# Minibinder mutants against a *Clostridioides difficile* RCC1 domain-containing protein

Target, an RCC1 domain-containing protein (possibly a single domain): GSSSYGQLGLGDTAGKRVFTRMNVENIKDVVCGKMHVVVLKNDGTVWNSGNNSNGQLGLGDTTNRNVFTKVDIDNVKDVICGSSHTFIIKNDDTVWACGLNTSGQLGLGDTTNKNVFTKVDIDNVK

Starting minibinder: MRRFRVRLNPPLEPGVEVWLPFRNPETGEWEDQQLDPEERAELRRLLEEAEAGDLFLARDENGIVPLLVERDGDTVSVRVAAQ

Predicted structure:
């Protein structure tokens, strides 16, 4: 999260930028939310790292990861991040979501966070 | 998604400005912000050993900017994929 020091404007406490080489390869695409990173590999697998307190890594828990960890989902052609949630699009054009959902931002018809990628049903008629 | 290219001319010349889209915490927007000389030197040092396909994360207190290393002939560059 952001530091309140910078918001207060009280001197030279502006954020220090740190560059870190990540141990991940075969990258097709990379997207990020505020505090999490999603890698789509060339083989259609997805590997995530970072904050997971809302389940946004889709790993079946809410434990943060400091290394890229493979998600139990395959055949992914595209990835998209919101601030604390993640969408994937599979090769069959289905959309799957995980993460923060207290405002219904996953489009699942409820307000419960999801810690596994959950299929988004565009036909929401009951 | 914005794409930026940071070109490495080995060596990266002193005084060459580098701009990356870091997150503004008050607006939530990704804004081009200049690296200071120490940050440029650190990035240059890392990229001198980098290969195409390497991923670096540029992090500050407000967010993460992924830098994907690409090769364009003899020039090593980075592409920013943020959101």
């Amino acid at each position: 999260g952001s530091s309140s020091y910078g918001q207060l404007g009280l001197g030279d406490t502006a954020g220090k930028r740190v560059f870190t080489r990540m141990n991940v390869e075969n990258i097709k695409d990379v997207v990020c939310g505020k505090m999490h990173v999603v890698v789509l590999k060339n083989d259609g697998t997805v590997w995530n790292s970072g904050n997971n307190s809302n389940g946004q890594l889709g790993l079946g828990d809410t434990t943060n990861r400091n290394v890229f960890t493979k998600v139990d989902i395959d055949n992914v052609k595209d990835v998209i991040c919101g601030s604390s949630h993640t969408f994937i699009i599979k090769n069959d054009d289905t959309v799957w979501a995980c993460g923060l959902n207290t405002s219904g931002q996953l489009g699942l018809g409820d307000t419960t966070n999801k810690n596994v990628f959950t299929k988004v049903d565009i036909d929401n008629v009951k | 998604m914005r794409r930026f290219r940071v070109r490495l001319n080995p060596p990266l010349e002193p005084g060459v400005e580098v701009w990356l889209p870091f997150r503004n915490p008050e607006t939530g927007e990704w804004e081009d912000q200049q690296l200071d000389p120490e940050e440029r030197a650190e990035l240059r040092r890392l990229l001198e050993e980098a290969e195409a396909g390497d991923l670096f994360l540029a992090r500050d207190e407000n967010g993460i900017v992924p830098l994907l290393v690409e090769r364009d002939g003899d020039t090593v560059s980075v592409r920013v994929a943020a959101q």

Every structure and binding outcome here was computed, and none was measured.

## Mutant 1

Binder mutations P25→Q, R59→F, D60→N and P66→K were predicted to impair binding severely. No reliable pose emerged. Previously, D60 had formed a salt bridge with target R17, and P66 had rested against target V30 and C32. Lysine may suit that nonpolar patch poorly, though its effect was not isolated.

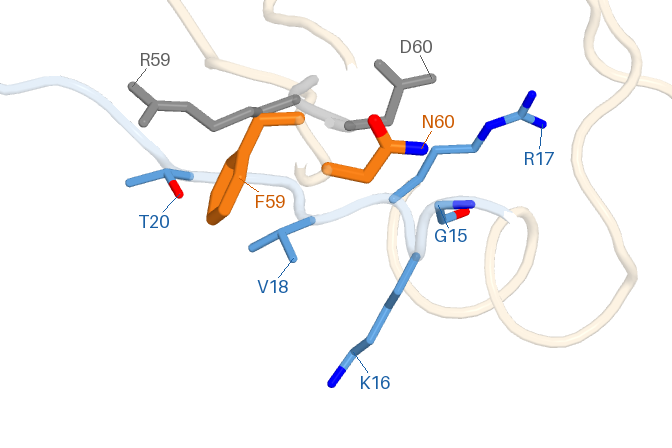
R59→F and D60→N laid onto the earlier pose near target R17 and V18, with old side chains gray, new ones orange and target residues blue. The close-ups each come from a single predicted structure, whose polar contacts are dashed; some don't hold up in repeat predictions, and the text doesn't count them.

## Mutant 2

The calculation strongly disfavored E39→I, E42→S, N62→D and A81→K. E39 had held target R17 through a salt bridge and a backbone hydrogen bond, whereas isoleucine only grazed it. Binder S42 and L35 both lost contact with target F19, and K81 lay against target V31 instead of V30. Loosening around target R17 and F19 plausibly outweighed the contacts gained elsewhere.

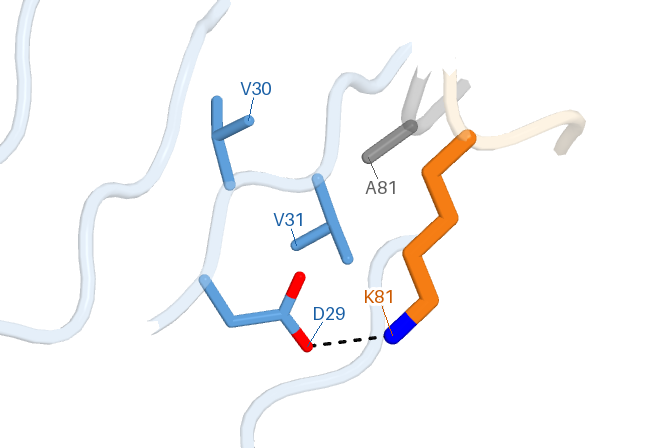
A81→K beside target D29, V30 and V31.

## Mutant 3

With R23→Y and G63→S, the binder was predicted to bind more tightly. R23 had placed a positive charge beside target K34. Tyrosine kept the packing without the repulsion, a likely benefit, although the two mutations were not separated. S63, like glycine, only brushed target K34 and M35. Both were carried forward in the new running best.

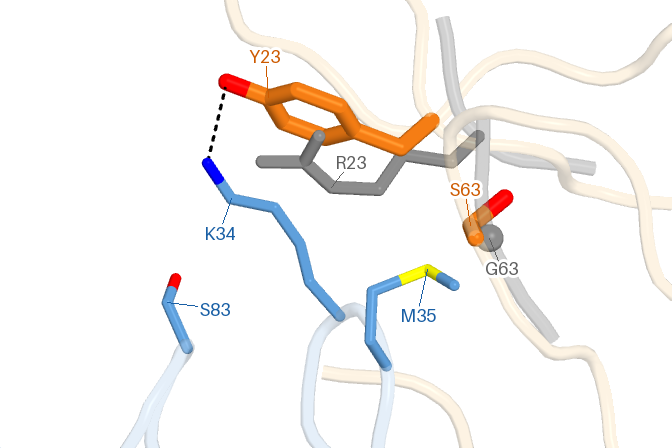
R23→Y and G63→S near target K34, M35 and S83.

## Mutant 4

F22→Y, Q34→E, L57→V and I64→G were predicted to be highly damaging. The pose shifted, and Y22 lost the phenylalanine's contact with target R17. V57 kept its backbone pairing with target T20 but left M22 and V37. G64 gave up both the packing on target M35 and V37 and a backbone bond to K34. Smaller side chains probably underfilled this hydrophobic surface.

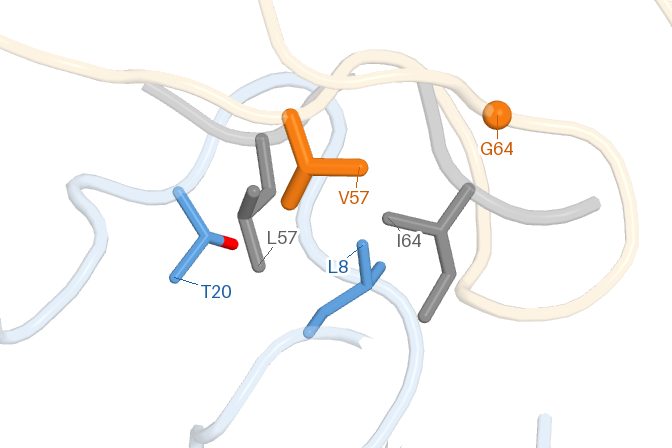
L57→V and I64→G with target L8 and T20, the old binder laid onto the new pose.

## Mutant 5

Much weaker binding was predicted for E39→A, E42→F, F56→H and R79→L. The complex could not be modelled with confidence. In the running best, E39 and R79 formed salt bridges with target R17 and D29, which neither replacement could supply. E42 had touched target F19, and F56 had covered target T20 and R21, so several losses may have combined.

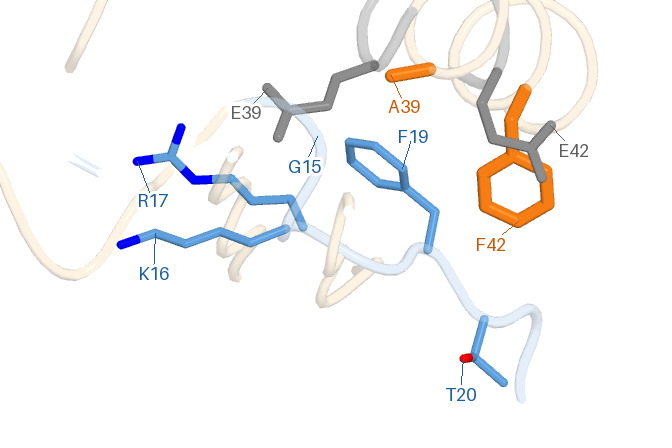
E39→A and E42→F laid onto the earlier pose near target K16, R17 and F19.

## Mutant 6

D36→T, A58→L, R59→V and L68→K were heavily disfavored by the calculation. L58 reached target R17 and V18 as well as F19, but binder L35 lost F19 and E39 lost its hydrogen bond to the target R17 backbone. The larger residue may have crowded its neighbors. K68 gained hydrogen bonds to the target backbone at I27 and K28 but gave up the leucine's contact with V30.

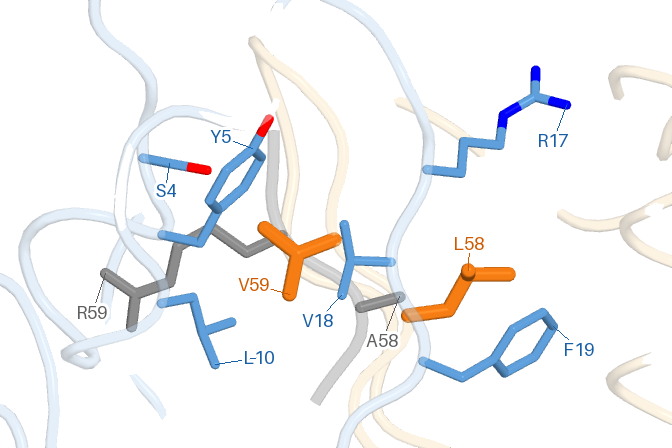
R59→V and A58→L near target Y5, R17, V18 and F19.

## Mutant 7

The mutant carrying F22→Y, Q34→P, S63→G and I64→D was predicted to bind more weakly. Y22 still lay against target R17, but D64 lost the isoleucine's packing on target M35 and V37 and its backbone bond to K34. As with glycine in mutant 4, removing hydrophobic bulk here was a plausible cause.

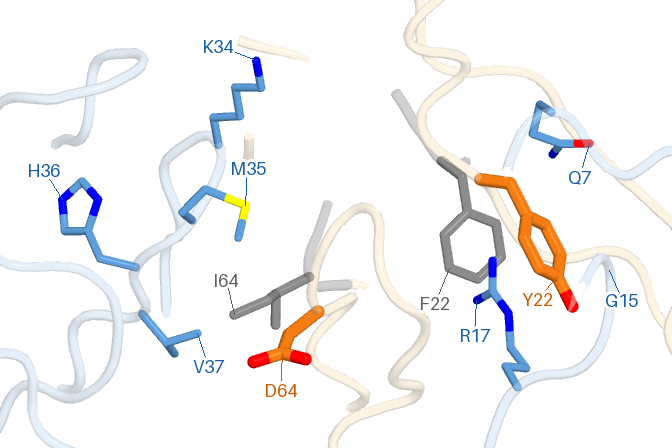
I64→D and F22→Y near target R17, K34, M35 and V37.

## Mutant 8

Together, F4→Y, P11→L, P14→E and Q34→P were predicted to be advantageous. The first three positions had no stable target contact before or after. P34 made a backbone hydrogen bond to target R17, which Q34 had only skimmed. Proline may have steadied the backbone, but it made no such bond in mutant 7, so the credit was uncertain. All four joined the running best.

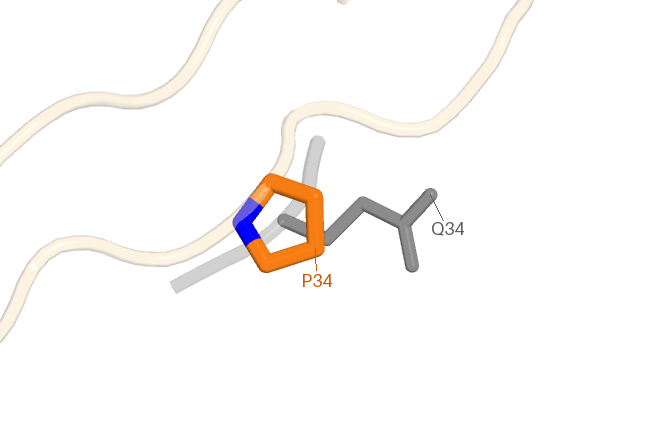
Q34→P, with no target residue close enough to be drawn.

## Mutant 9

D54→E, L57→V, A58→V and L68→F were predicted to impair binding. E54 preserved the salt bridge with target R21, and F68 preserved the packing on target I27 and V30. However, V57 traded target V37 for L8, V58 extended to target R17, and binder D60 lost its bridge to that arginine. The two valines may have fitted the interface less well.

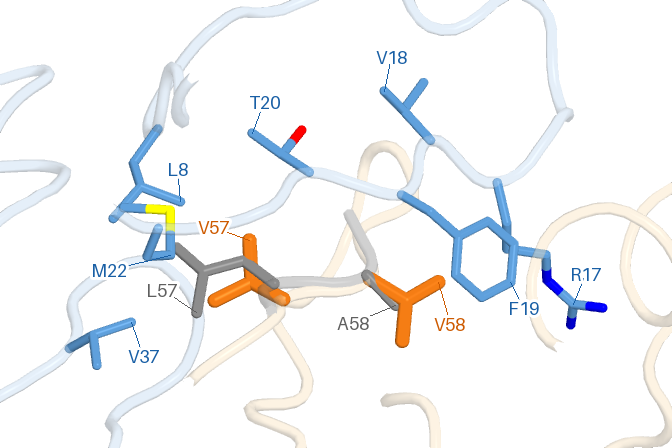
L57→V and A58→V among target L8, R17, F19, M22 and V37.

## Mutant 10

The calculation came out firmly against Y4→F and L57→P. Position 4 stayed clear of the target and merely regained its original residue, pointing to the proline. P57 retained a backbone bond with target T20 and contact with M22 but lost V37. Proline is shorter than leucine and lacks an amide hydrogen, which probably suited this paired strand poorly.

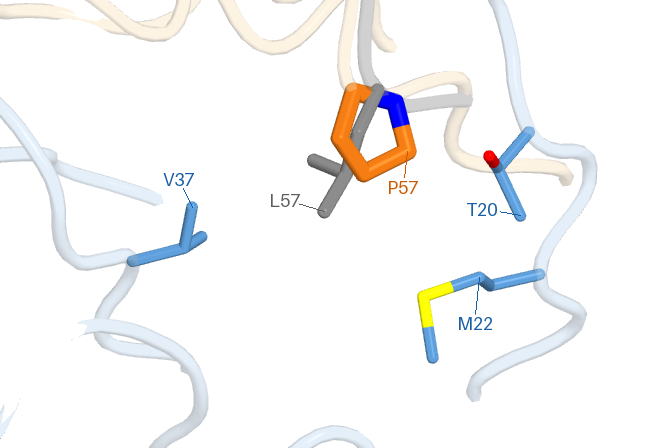
L57→P beside target T20, M22 and V37.

## Mutant 11

Tighter binding was predicted for R7→P, A41→E, A52→P and D54→E. Only position 54 engaged the target, keeping its salt bridge with R21, while the backbone of binder L46 gained a hydrogen bond to the same arginine. Local rigidity from the prolines or glutamate's longer reach might have helped, but the contacts did not settle this. The mutant became the running best.

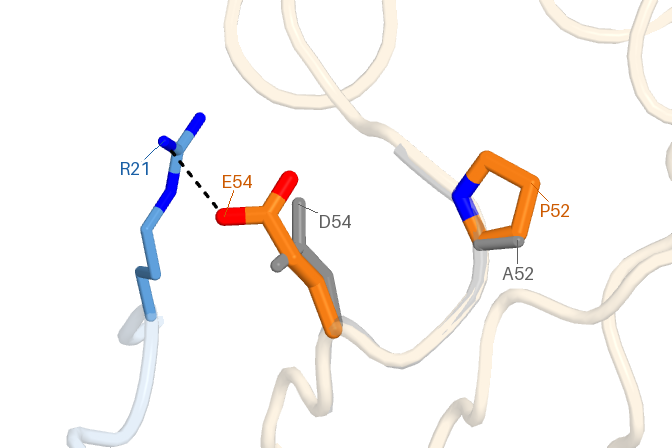
D54→E and A52→P with target R21.

## Mutant 12

E54→L, F56→W, E61→R and Q83→F were predicted to weaken binding greatly. L54 still touched target R21 but could not pair with its charge, and the hydrogen bond from binder L46 also disappeared. W56 kept the phenylalanine's contacts, and F83 added target S83 to G33 and G82. The extra aromatic surface apparently did not make up for the lost polar interactions.

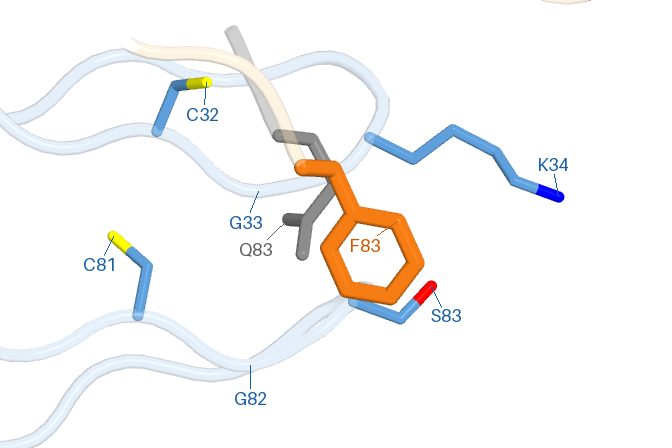
Q83→F near target G33, G82 and S83.

## Mutant 13

The combination of D36→T, E54→D, S63→G and L67→R was predicted to be very damaging. It yielded no dependable pose. D54 and G63 had both been present in the starting design, which cast suspicion on the other two mutations. Neither D36 nor L67 held a steady target contact in the running best, so the contacts left this result unexplained.

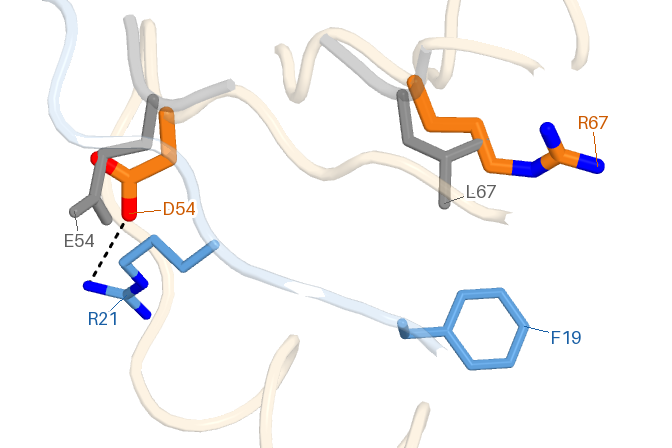
E54→D and L67→R near target F19 and R21.

## Mutant 14

For P25→L, E54→R, L57→F and E61→T, the prediction was far weaker binding. Again, no trustworthy pose was found. Arginine at 54 would replace the salt bridge to target R21 with repulsion, and phenylalanine might overfill the space L57 occupied against target M22 and V37.

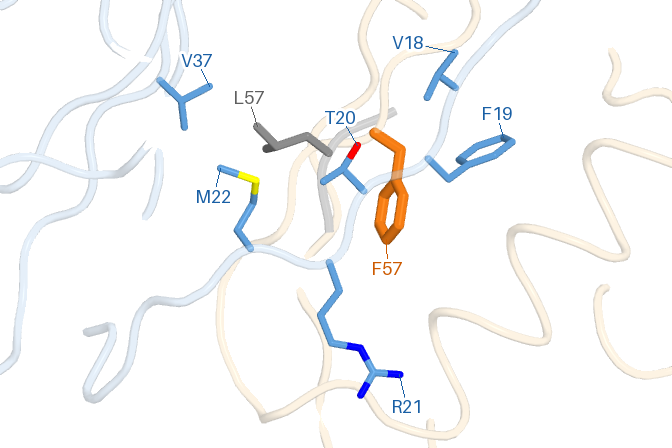
L57→F laid onto the earlier pose near target T20, M22 and V37.

## Mutant 15

E42→D, L55→F, R59→D and R79→M were sharply disfavored by the calculation. F55 kept the leucine's contacts and added target M22 and V39. Meanwhile, the shorter D42 scarcely reached target F19, binder E39 lost that ring too, and M79 gave up the salt bridge with target D29. These losses may have outweighed the wider packing at 55.

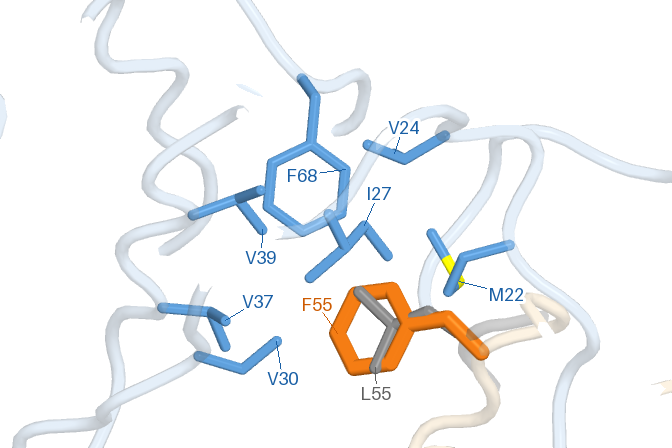
L55→F among target M22, V24, I27, V30, V39 and F68.

## Mutant 16

R59→E and D60→N were predicted to be tolerated, with binding about unchanged. E59 kept the backbone pairing with target V18, which needs no particular side-chain charge. N60 lost the bridge to target R17 and touched G15 instead. That bridge therefore seemed dispensable here, perhaps because binder E39 also paired with the arginine. Neither mutation was carried forward.

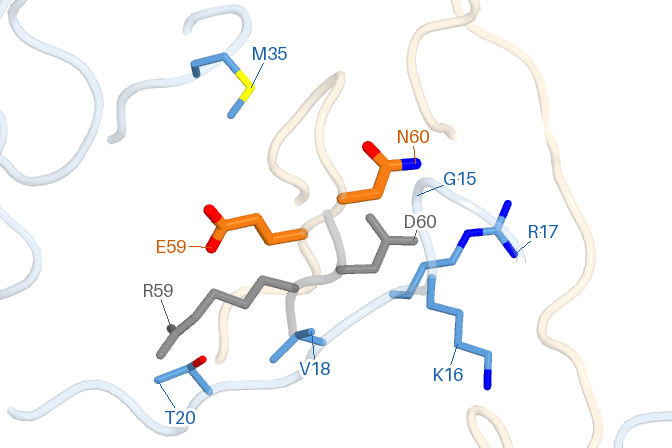
R59→E and D60→N near target G15, R17 and V18.

## Mutant 17

L35→M, F56→L, R59→Q and I64→L were predicted to impair binding markedly. M35 stayed on target F19, and Q59 stayed paired with target V18. L56, however, lost target T20, and L64 exchanged target V37 for L8 and H36. Binder R3 also lost its bonds to target D29 and V30. Side-chain shape, beyond hydrophobicity alone, appeared to matter.

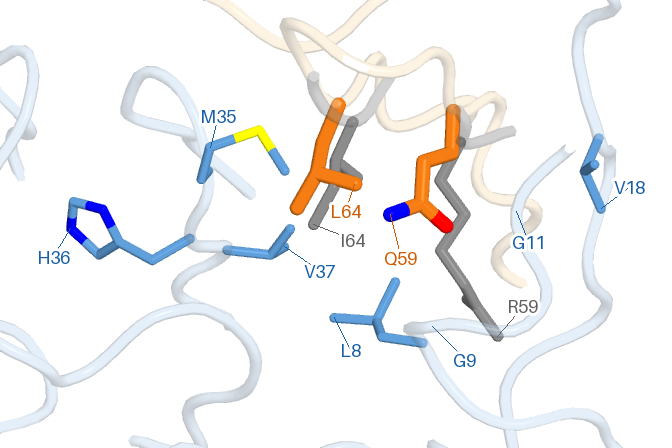
I64→L and R59→Q near target L8, V18, M35, H36 and V37.

## The final design

Mutant 11 was the best overall and was predicted to bind far more tightly than the start, with a confidently modelled interface. It combined R23→Y and G63→S with F4→Y, P11→L, P14→E and Q34→P, followed by R7→P, A41→E, A52→P and D54→E.

Final sequence: MRRYRVPLNPLLEEGVEVWLPFYNPETGEWEDQPLDPEEREELRRLLEEAEPGELFLARDENSIVPLLVERDGDTVSVRVAAQ

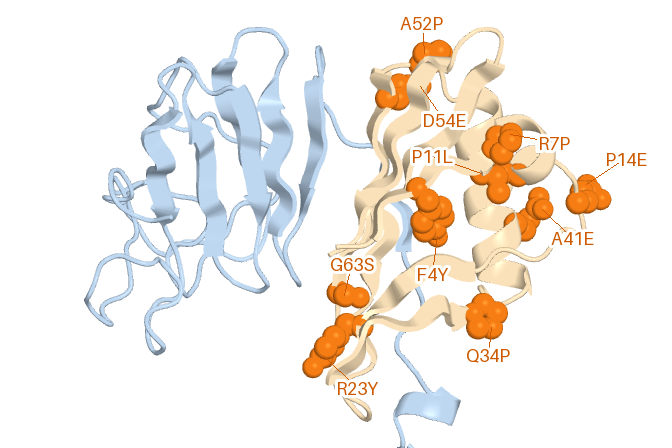
The whole final complex, with the target pale blue, the binder pale orange and side chains that differ from the start as orange spheres.

## What this target wants from a binder

The predictions favored a binder strand whose residues 55, 57 and 59 paired backbone to backbone with target M22, T20 and V18. Alongside it, binder L55, L57, I64, P66 and L68 covered a hydrophobic surface including target M22, V24, I27, V30, C32, M35 and V37. Binder F56 lay over target T20 and R21, while L35, E39, E42, L43, L46 and a small A58 surrounded target F19.

Around this core, the calculation favored complementary charges: binder E39 for target R17, an acid at 54 for target R21, and R3 and R79 for target D29. Beside target K34, it preferred a design with neutral tyrosine at 23 to one with arginine. Positions 59 and 60 accepted at least one pair of polar substitutions.

The predictions argued against replacing L57 or I64, enlarging A58, putting lysine on the hydrophobic surface, or removing the charges at 39, 54 and 79. Added contacts from bulkier side chains did not reliably improve predicted binding. Because mutations were tested in groups, most of these preferences remained inferences about individual positions.